The nanobody covered a mixed surface on an ArsR family transcriptional regulator from Rothia, a member of a family of DNA-binding repressors. One part of this surface was a β-strand whose exposed backbone could pair with a strand of the binder. Beside it lay a short loop and the start of a helix, rich in acidic side chains but also offering a proline. Both the structures and the effects described here came from a structure prediction model and its scoring of the interface; nothing was measured.

The target sequence was: MKPVEDQSPEVLAAVYSFGNALRLAIIRRLQDGPKFRAEIIGDLDVSWTSASHQLQYLREQGLVIAEQVPGVGRPVRYSLDPERVDEVLQAFLAYFRGDSLDAP

The starting nanobody, the first parent sequence, was: QVQLQESGGGLVQAGGSLRLSCAASGSISNIKSTGWYRQAPGKEREFVATISSRGRTVYADSVKGRFTISRDNAKNTVYLQMNSLKPEDTAVYYCAVRILIDPDEGLYTTYWGQGTQVTVSS

Structure prediction before any mutation:
């Protein structure tokens, strides 16, 4: 068995973001547009802390953006970054399909 | 403070073309991306296309192959060329500029234009 091929940061971001059920659910909920944290995770059957951790992970991968919007208390909404989502998805698909990897 | 000036909307027959423009001015040094969104009556605002400061473009599936987003850095203007227009493209089109406001916290904000009406008649 060969060692695991070089997987780019984008391929790994796809594996850990799309391959995790809770993270995928968060991504799916954001497909309809920006949402407040409570709208994303308030009715998920998980702890608030766990869901907030997963949201933070997606932010660290650049897939989710925190945006300050007008309103009392300077509220924050979360959205998908379409450029980063496309980049990660395309890297995953290229790797999955066996497209040129430039490495064995 | 960012100011956005949209233009280029109007009435066009199906199969026709329009070119939207979004000129940005003010505090524009930290723009991450500029995009177009649209809102048809009775529907939520939906993503159409975006172009990043690095030039990467992303399109909604419903407009791929028909719409092209581009940028003129000298004019701080982003364009949306809309070809092969269909009645379902009828909407108010909004320019949106996403700005990094806190690099340490990774916090952004979005400035929106006033919108420009695009109407495609059959």
């Amino acid at each position: 068995m060969k060692p695991v091929e070089d997987q780019s940061p984008e391929v790994l971001a796809a594996v850990y973001s799309f391959g995790n059920a809770l993270r995928l659910a968060i991504i799916r909920r954001l497909q309809d547009g920006p949402k407040f944290r409570a709208e994303i995770i308030g009715d998920l059957d998980v702890s608030w802390t766990s869901a907030s951790h997963q949201l933070q992970y997606l932010r660290e991968q650049g897939l989710v953006i925190a945006e300050q919007v007008p309103g009392v208390g300077r509220p924050v909404r979360y959205s998908l970054d379409p450029e980063r989502v496309d980049e990660v998805l395309q890297a995953f698909l290229a790797y999955f399909r066996g497209d040129s990897l430039d490495a064995p | 403070q960012v100011q956005l000036q949209e233009s280029g909307g109007g009435l066009v027959q199906a199969g026709g073309s329009l070119r939207l423009s979004c000129a940005a001015s003010g505090s524009i040094s930290n723009i991450k991306s500029t995009g177009w969104y649209r809102q048809a009556p009775g529907k939520e605002r939906e993503f159409v296309a975006t172009i990043s400061s690095r030039g990467r473009t992303v399109y909604a599936d419903s407009v791929k192959g028909r719409f092209t987003i581009s940028r003129d850095n000298a004019k701080n203007t982003v364009y949306l060329q809309m070809n092969s227009l269909k009645p379902e493209d009828t909407a108010v089109y909004y320019c949106a500029v996403r700005i990094l406001i806190d690099p340490d916290e990774g916090l952004y904000t979005t400035y929106w234009g006033q919108g420009t009406q695009v109407t495609v008649s059959s």

Residues are numbered sequentially along each chain, not by an antibody scheme. In the starting model, CDR3 of the binder supplied most of the contacts. Tyr108 paired through its backbone with target Ala66 and Gln68, while Leu107 lay across the same strand. Lys32 in CDR1 formed a salt bridge with target Asp81, and Arg56 in CDR2 formed one with Asp86. Val58 in CDR2 and the framework residue Phe47 rested against target Pro82. Each candidate was compared with the parent sequence of the moment and replaced it only if it ranked better.

The first candidate carried p.Ile101Asn in CDR3, where the isoleucine had lain against target Gln68. It ranked worse in silico, and the parent sequence was kept. The asparagine could not be placed reliably; its polar side chain may have been a poorer partner than the greasy isoleucine.

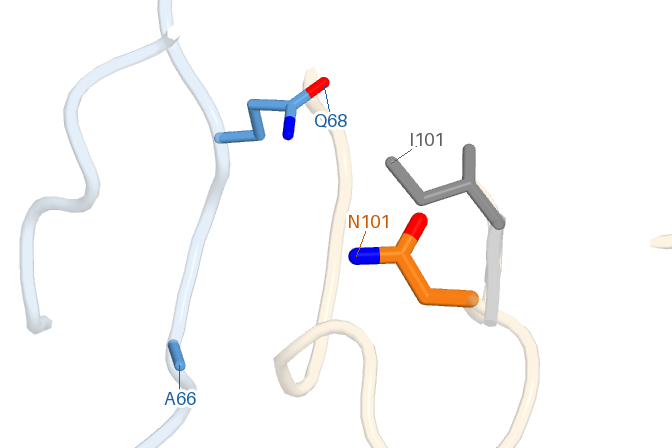
Close-up of p.Ile101Asn laid onto the earlier pose, with the old side chain in gray, the new one in orange and target residues Ala66 and Gln68 in blue. Each close-up shows one of several predicted models, with close polar atoms joined by dashes; the text goes by what most predictions agree on, which may be fewer bonds.

The next substitution, p.Arg98Tyr, also fell in CDR3. Arg98 had packed against target Ile65 and formed a salt bridge with Glu67. The candidate was predicted to be strongly deleterious and was not carried forward. No dependable contacts were modelled for Tyr98, but its bulky, flat ring may have fitted this spot poorly.

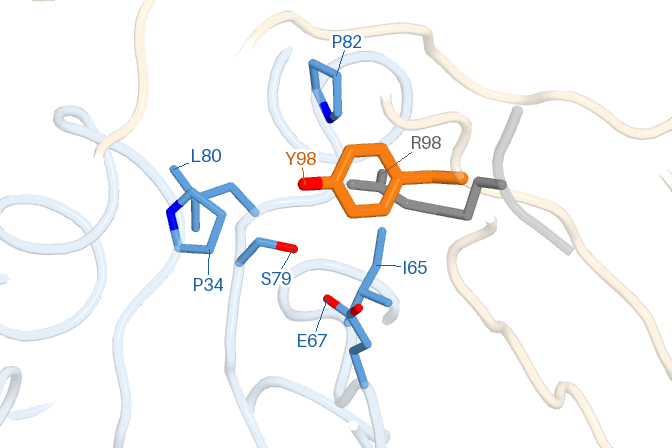
Close-up of p.Arg98Tyr, with target residues Pro34, Ile65, Glu67, Ser79, Leu80 and Pro82.

In p.Gly106Arg, a residue with no side chain gave way to a long, positively charged one. Gly106 had made a backbone hydrogen bond to target Arg59. The candidate outperformed the parent sequence in silico and took its place. The backbone hydrogen bond remained, so the listed contacts did not explain the gain; the new charge near acidic Glu60 may have helped.

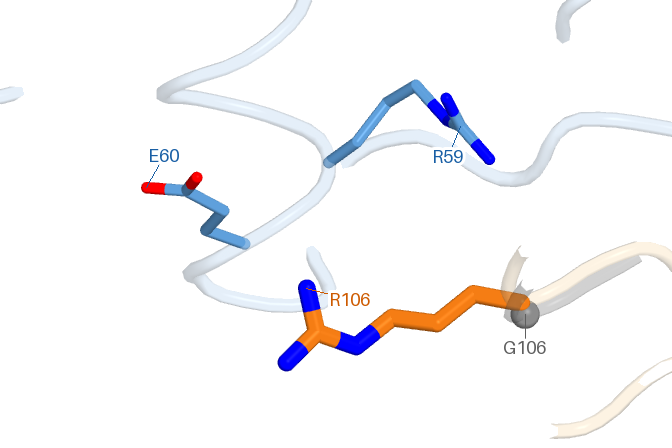
Close-up of p.Gly106Arg, with target residues Arg59 and Glu60.

The substitution p.Arg98Tyr was then examined again, now alongside Arg106. Arg98 still packed against target Ile65 and paired with Glu67. Predicted affinity was again much lower, and the parent sequence stood. Tyr98 once more lacked a reliable placement, which left the bulk of the ring as a plausible but unconfirmed cause.

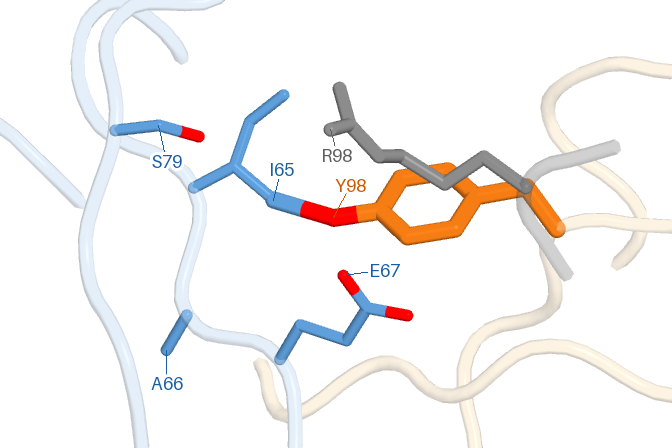
Close-up of p.Arg98Tyr in the Arg106 background, with target residues Ile65, Ala66, Glu67 and Ser79.

Another candidate combined p.Ser52Arg, p.Leu107Tyr and p.Thr109Asn. Ser52 had hydrogen-bonded to target Glu83, Leu107 had packed against Ala66, Glu67, Gln68 and Val76, and the Thr109 side chain had hydrogen-bonded to the backbone of Gln68. The candidate ranked far worse, so the parent sequence was unchanged. None of the new residues was placed with confidence. The larger Tyr107 may have crowded the strand, but the three effects could not be separated.

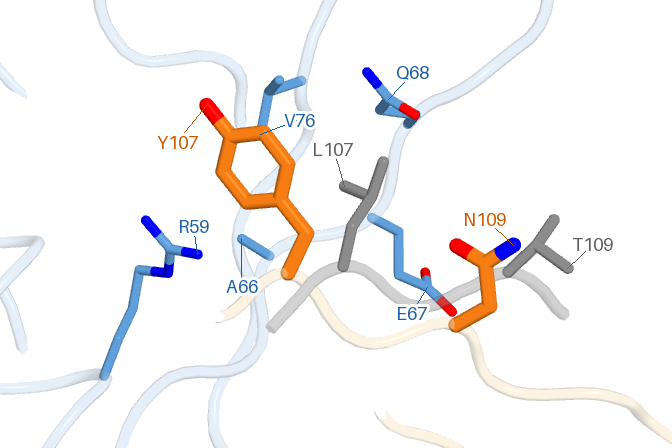
Close-up of p.Leu107Tyr and p.Thr109Asn, with target residues Arg59, Ala66, Glu67, Gln68 and Val76.

Three substitutions also came together in p.Ser33Asn, p.Thr50Ile and p.Arg98Leu. Ser33 had made no steady contact, Thr50 had touched target Pro82, and Arg98 had held Ile65 and Glu67. The candidate ranked higher and became the parent sequence. Asn33 grazed Ile65, Ile50 stayed on Pro82, and Leu98 covered Ile65 and Glu67 without the salt bridge. The pose also shifted: Tyr37 of the binder reached target Arg77, and Phe47 moved from Pro82 to Gly33 and Pro34. Added hydrophobic surface may have contributed, although no single substitution could be credited.

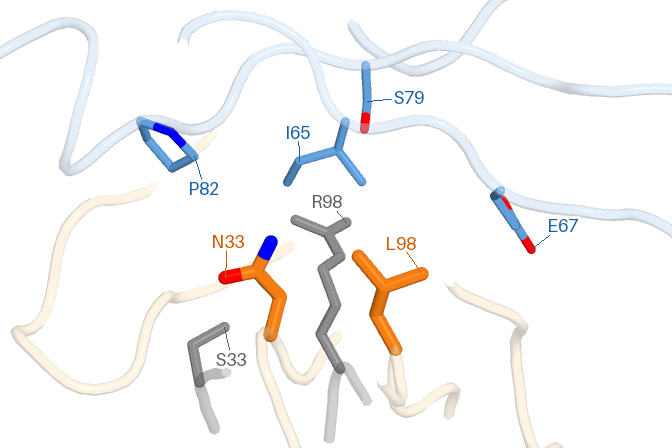
Close-up of p.Arg98Leu and p.Ser33Asn, with target residues Ile65, Glu67, Ser79 and Pro82.

At position 58 in CDR2, p.Val58Ser replaced a valine that had packed against target Pro82. The candidate underperformed in silico and was set aside. Ser58 made no steady contact, and the binder's Tyr37 and Phe47 lost their contacts with target Arg77, Gly33 and Pro34. The small, polar serine probably could not replace valine's hydrophobic contact.

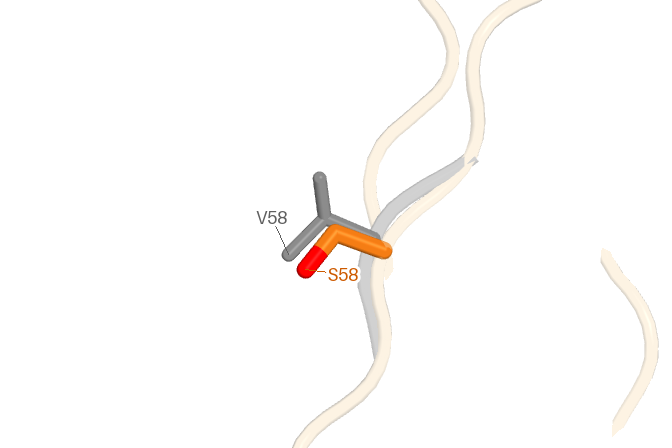
Close-up of p.Val58Ser, with the old binder laid onto the new pose and no target residue near enough to be drawn.

The substitution p.Tyr108Asn altered the CDR3 residue that packed against target Ile65 and paired through its backbone with Ala66 and Gln68. It was predicted to be highly deleterious, and the parent sequence was retained. Asn108 kept those contacts and even added a side-chain hydrogen bond to the backbone of Ala66, while Ile50 lost Pro82. The contacts thus gave only a partial account; loss of the large aromatic ring was a likely factor.

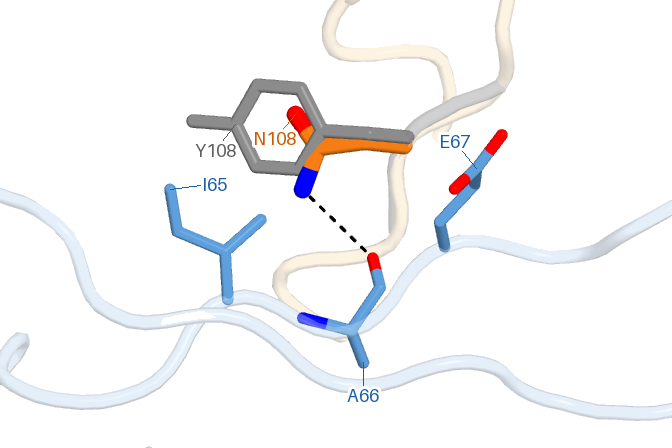
Close-up of p.Tyr108Asn, with target residues Ile65, Ala66 and Glu67.

A further candidate joined p.Lys32Tyr to p.Asn33Ser and p.Leu98Arg, the latter two restoring starting residues. Lys32 had packed on target Ile65 and bridged to Asp81, Asn33 had grazed Ile65, and Leu98 had covered Ile65 and Glu67. Predicted affinity was far lower, and the parent sequence remained in place. None of the three new side chains was confidently placed. Removing the positive charge opposite Asp81 may have been costly, but the combination did not isolate it.

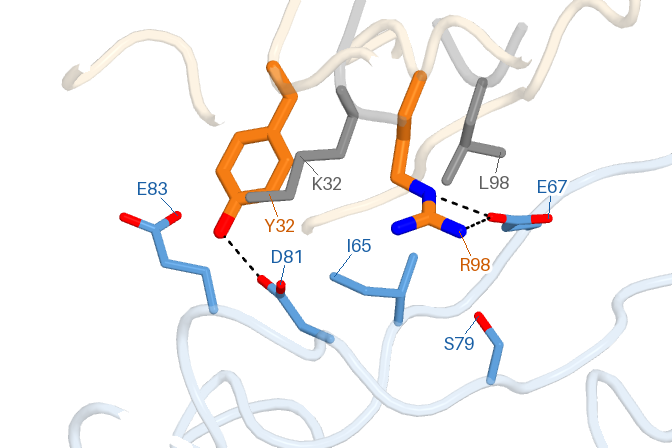
Close-up of p.Leu98Arg and p.Lys32Tyr, with target residues Ile65, Glu67, Ser79, Asp81 and Glu83.

By contrast in scale, p.Leu98Ile changed only the branching of one aliphatic side chain, which had packed on target Ile65 and Glu67. The candidate ranked far lower than the parent sequence, which was kept. Ile98 held no steady contact with the target. Since the two residues are equally hydrophobic in broad terms, the difference probably lay in side-chain shape.

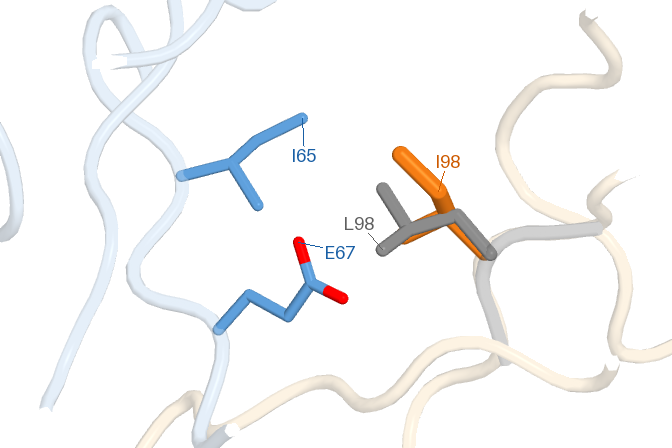
Close-up of p.Leu98Ile, with target residues Ile65 and Glu67.

Position 58 was revisited with p.Val58Ile, which lengthened the side chain resting on target Pro82. The candidate was predicted to be beneficial and became the new parent sequence. Ile58 touched Asp32 and Leu80 as well as Pro82. Its slightly larger hydrophobic side chain probably accounted for the broader contact.

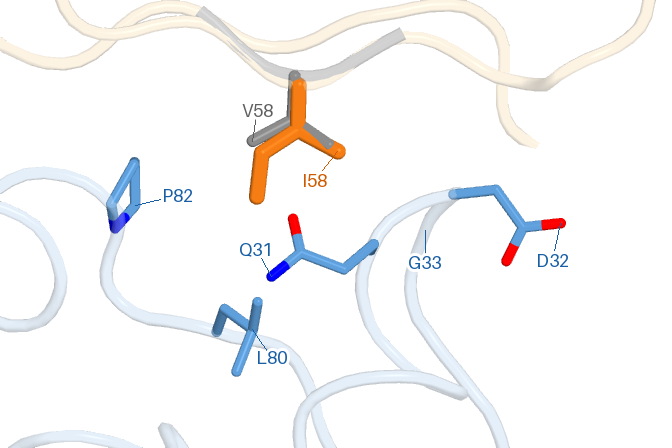
Close-up of p.Val58Ile, with target residues Gln31, Asp32, Gly33, Leu80 and Pro82.

The substitution p.Arg106Lys exchanged one positively charged residue for another. By this stage the Arg106 side chain hydrogen-bonded to the backbone of target Arg59 and packed on Glu60. The effect was predicted to be neutral, and the parent sequence was left as it was. Lys106 only brushed Arg59 and Ala66, yet the retained positive charge may have offset the lost contacts.

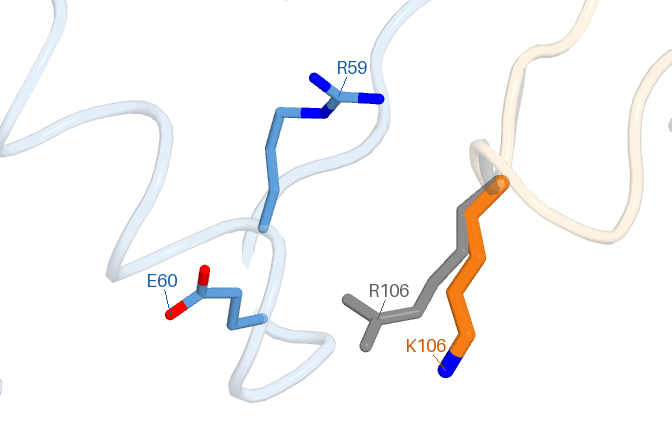
Close-up of p.Arg106Lys, with target residues Arg59 and Glu60.

Three CDR2 substitutions followed in one candidate: p.Ser52Leu, p.Ser53Ile and p.Ile58Ala. Both serines had hydrogen-bonded to target Glu83, and Ile58 had packed on Asp32, Leu80 and Pro82. The candidate ranked far worse and was not adopted. Leu52 packed on Pro82 and Glu83, Ile53 kept only its backbone hydrogen bond, and Ala58 had no steady contact. The pose shifted, with contacts lost at Tyr37 and Phe47. The short Ala58 side chain may have left too little hydrophobic contact, though the effects remained entangled.

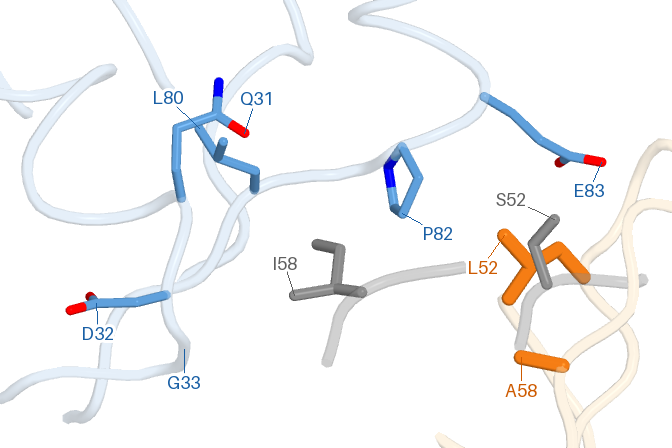
Close-up of p.Ser52Leu and p.Ile58Ala, with target residues Gln31, Asp32, Gly33, Leu80, Pro82 and Glu83.

The next candidate carried p.Tyr59Thr, p.Leu98Tyr and p.Thr110His. Tyr59 had grazed target Gln31 and Asp32, Leu98 had packed on Ile65 and Glu67, and Thr110 had hydrogen-bonded to Glu67. In silico, the candidate ranked below the parent sequence, which was retained. Thr59 behaved like its predecessor, Tyr98 added a hydrogen bond to Ser79, and His110 kept its bond and packed on Glu67. Only Tyr37's contact with Arg77 was lost, so the contacts did not readily explain the result.

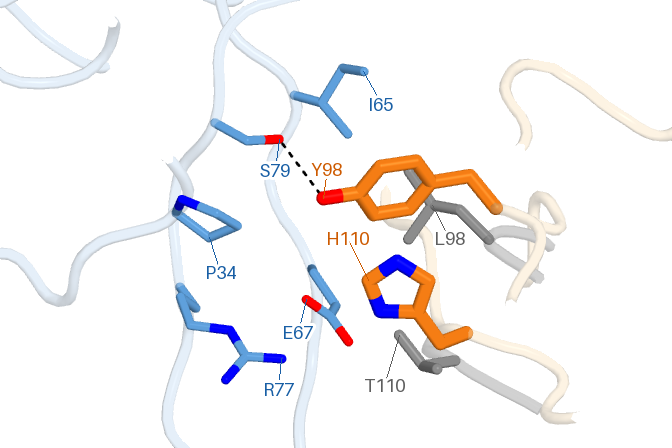
Close-up of p.Leu98Tyr and p.Thr110His, with target residues Pro34, Ile65, Glu67, Arg77 and Ser79.

In p.Ser53Asn, the replaced serine had hydrogen-bonded to target Glu83 through both backbone and side chain. The candidate ranked about level with the parent sequence and did not displace it. Asn53 merely grazed Glu83, and Arg106 lost its packing on Glu60. Neighbouring polar contacts to Glu83, including that of Ser52, may have cushioned the change.

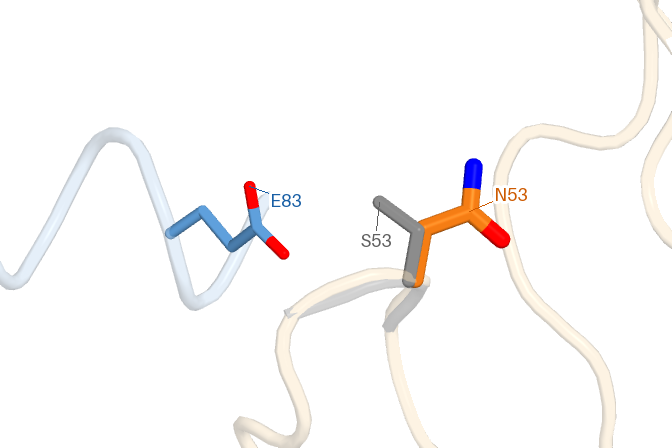
Close-up of p.Ser53Asn, with target residue Glu83.

The substitution p.Ile50Thr restored the starting residue at a position where isoleucine packed on target Pro82. It was predicted to be severely deleterious, and Ile50 was kept. Thr50 had no steady contact in this background; Ser53 also lost its hydrogen bonds to Glu83, and Arg56 its packing on Asp86. The more polar threonine was probably a weaker match for Pro82.

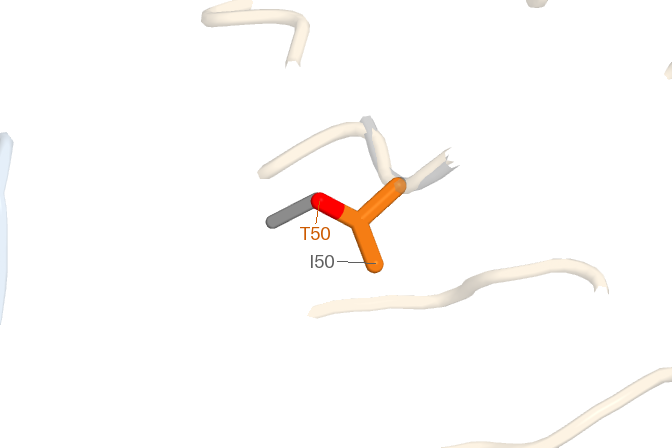
Close-up of p.Ile50Thr, with the old binder laid onto the new pose and no target residue near enough to be drawn.

Another triple candidate contained p.Ile58Pro, p.Arg106Pro and p.Tyr108Lys. Ile58 had packed on target Asp32, Leu80 and Pro82; Arg106 had engaged Arg59 and Glu60; Tyr108 had packed on Ile65 and paired with Ala66 and Gln68. The candidate ranked far below the parent sequence, which stood. No new residue was placed reliably. Proline's rigidity may have disturbed the loops, but the separate contributions were unknown.

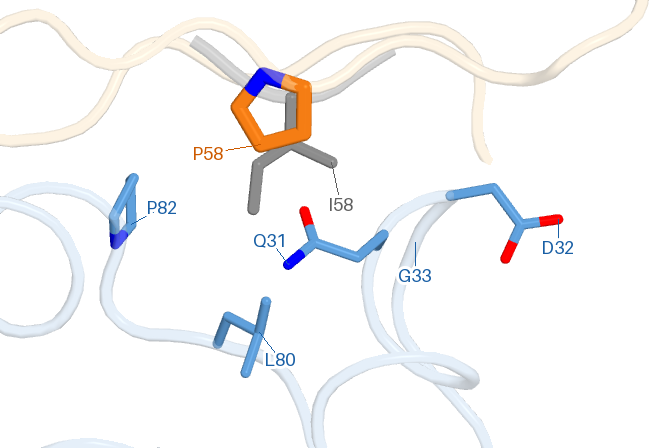
Close-up of p.Ile58Pro laid onto the earlier pose, with target residues Gln31, Asp32, Gly33, Leu80 and Pro82.

Finally for CDR1, p.Lys32Tyr was examined alone. Lys32 had packed on target Ile65 and formed a salt bridge with Asp81. Predicted affinity was much lower, and the lysine was retained. Tyr32 packed on both residues and hydrogen-bonded to Asp81, but Ser53 lost its hydrogen bonds to Glu83. Loss of the positive charge beside Asp81 was the likeliest reason.

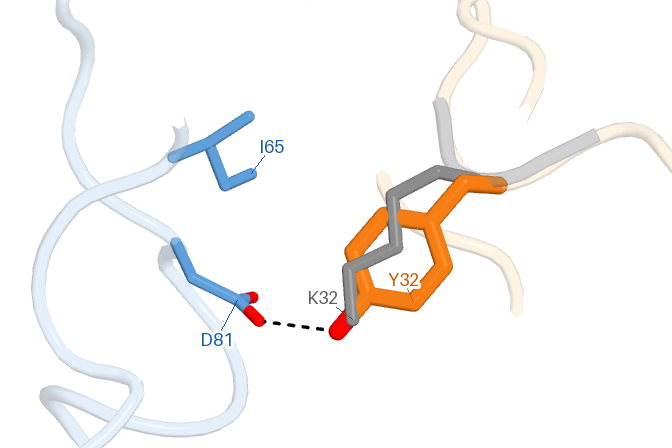
Close-up of p.Lys32Tyr, with target residues Ile65 and Asp81.

The best design overall was therefore the parent sequence established by p.Val58Ile. It ranked far better than the starting nanobody and differed from it by p.Ser33Asn, p.Thr50Ile, p.Val58Ile, p.Arg98Leu and p.Gly106Arg.

The final sequence was: QVQLQESGGGLVQAGGSLRLSCAASGSISNIKNTGWYRQAPGKEREFVAIISSRGRTIYADSVKGRFTISRDNAKNTVYLQMNSLKPEDTAVYYCAVLILIDPDERLYTTYWGQGTQVTVSS

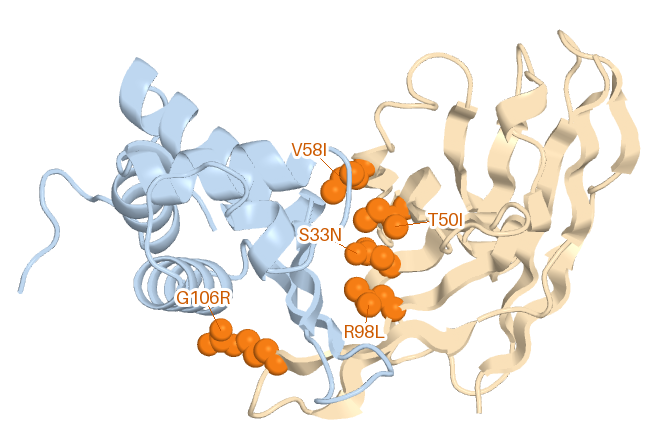
The whole final complex, with the target in pale blue, the binder in pale orange and the side chains that differ from the start as orange spheres.

Taken together, the predictions favored a binder that matched each part of this surface with a different chemistry. Around target Pro82, they favored aliphatic side chains: isoleucine at position 50 over threonine, and at position 58 isoleucine over valine, with serine lower still. Beside Asp81, they favored a positive charge at position 32, since tyrosine ranked far worse even while touching the same residues.

Along the target strand, Tyr108 was best kept, because backbone pairing alone did not rescue asparagine. At position 98, leucine was strongly preferred to isoleucine. Its advantage over arginine was less certain, as those exchanges always came with others, and tyrosine never ranked well there. Ile101 was preferred to asparagine in the starting background. At position 106, arginine outranked glycine, and lysine served about equally well.

Position 53 tolerated asparagine, so its hydrogen bonds to Glu83 appeared dispensable. The contributions of Asn33 and of the changes at positions 52, 59, 107, 109 and 110 were never isolated. What the predictions advised against was polar or shortened side chains facing Pro82, loss of the positive charge near Asp81, and the assumption that a new hydrogen bond would make up for a poorly matched side chain.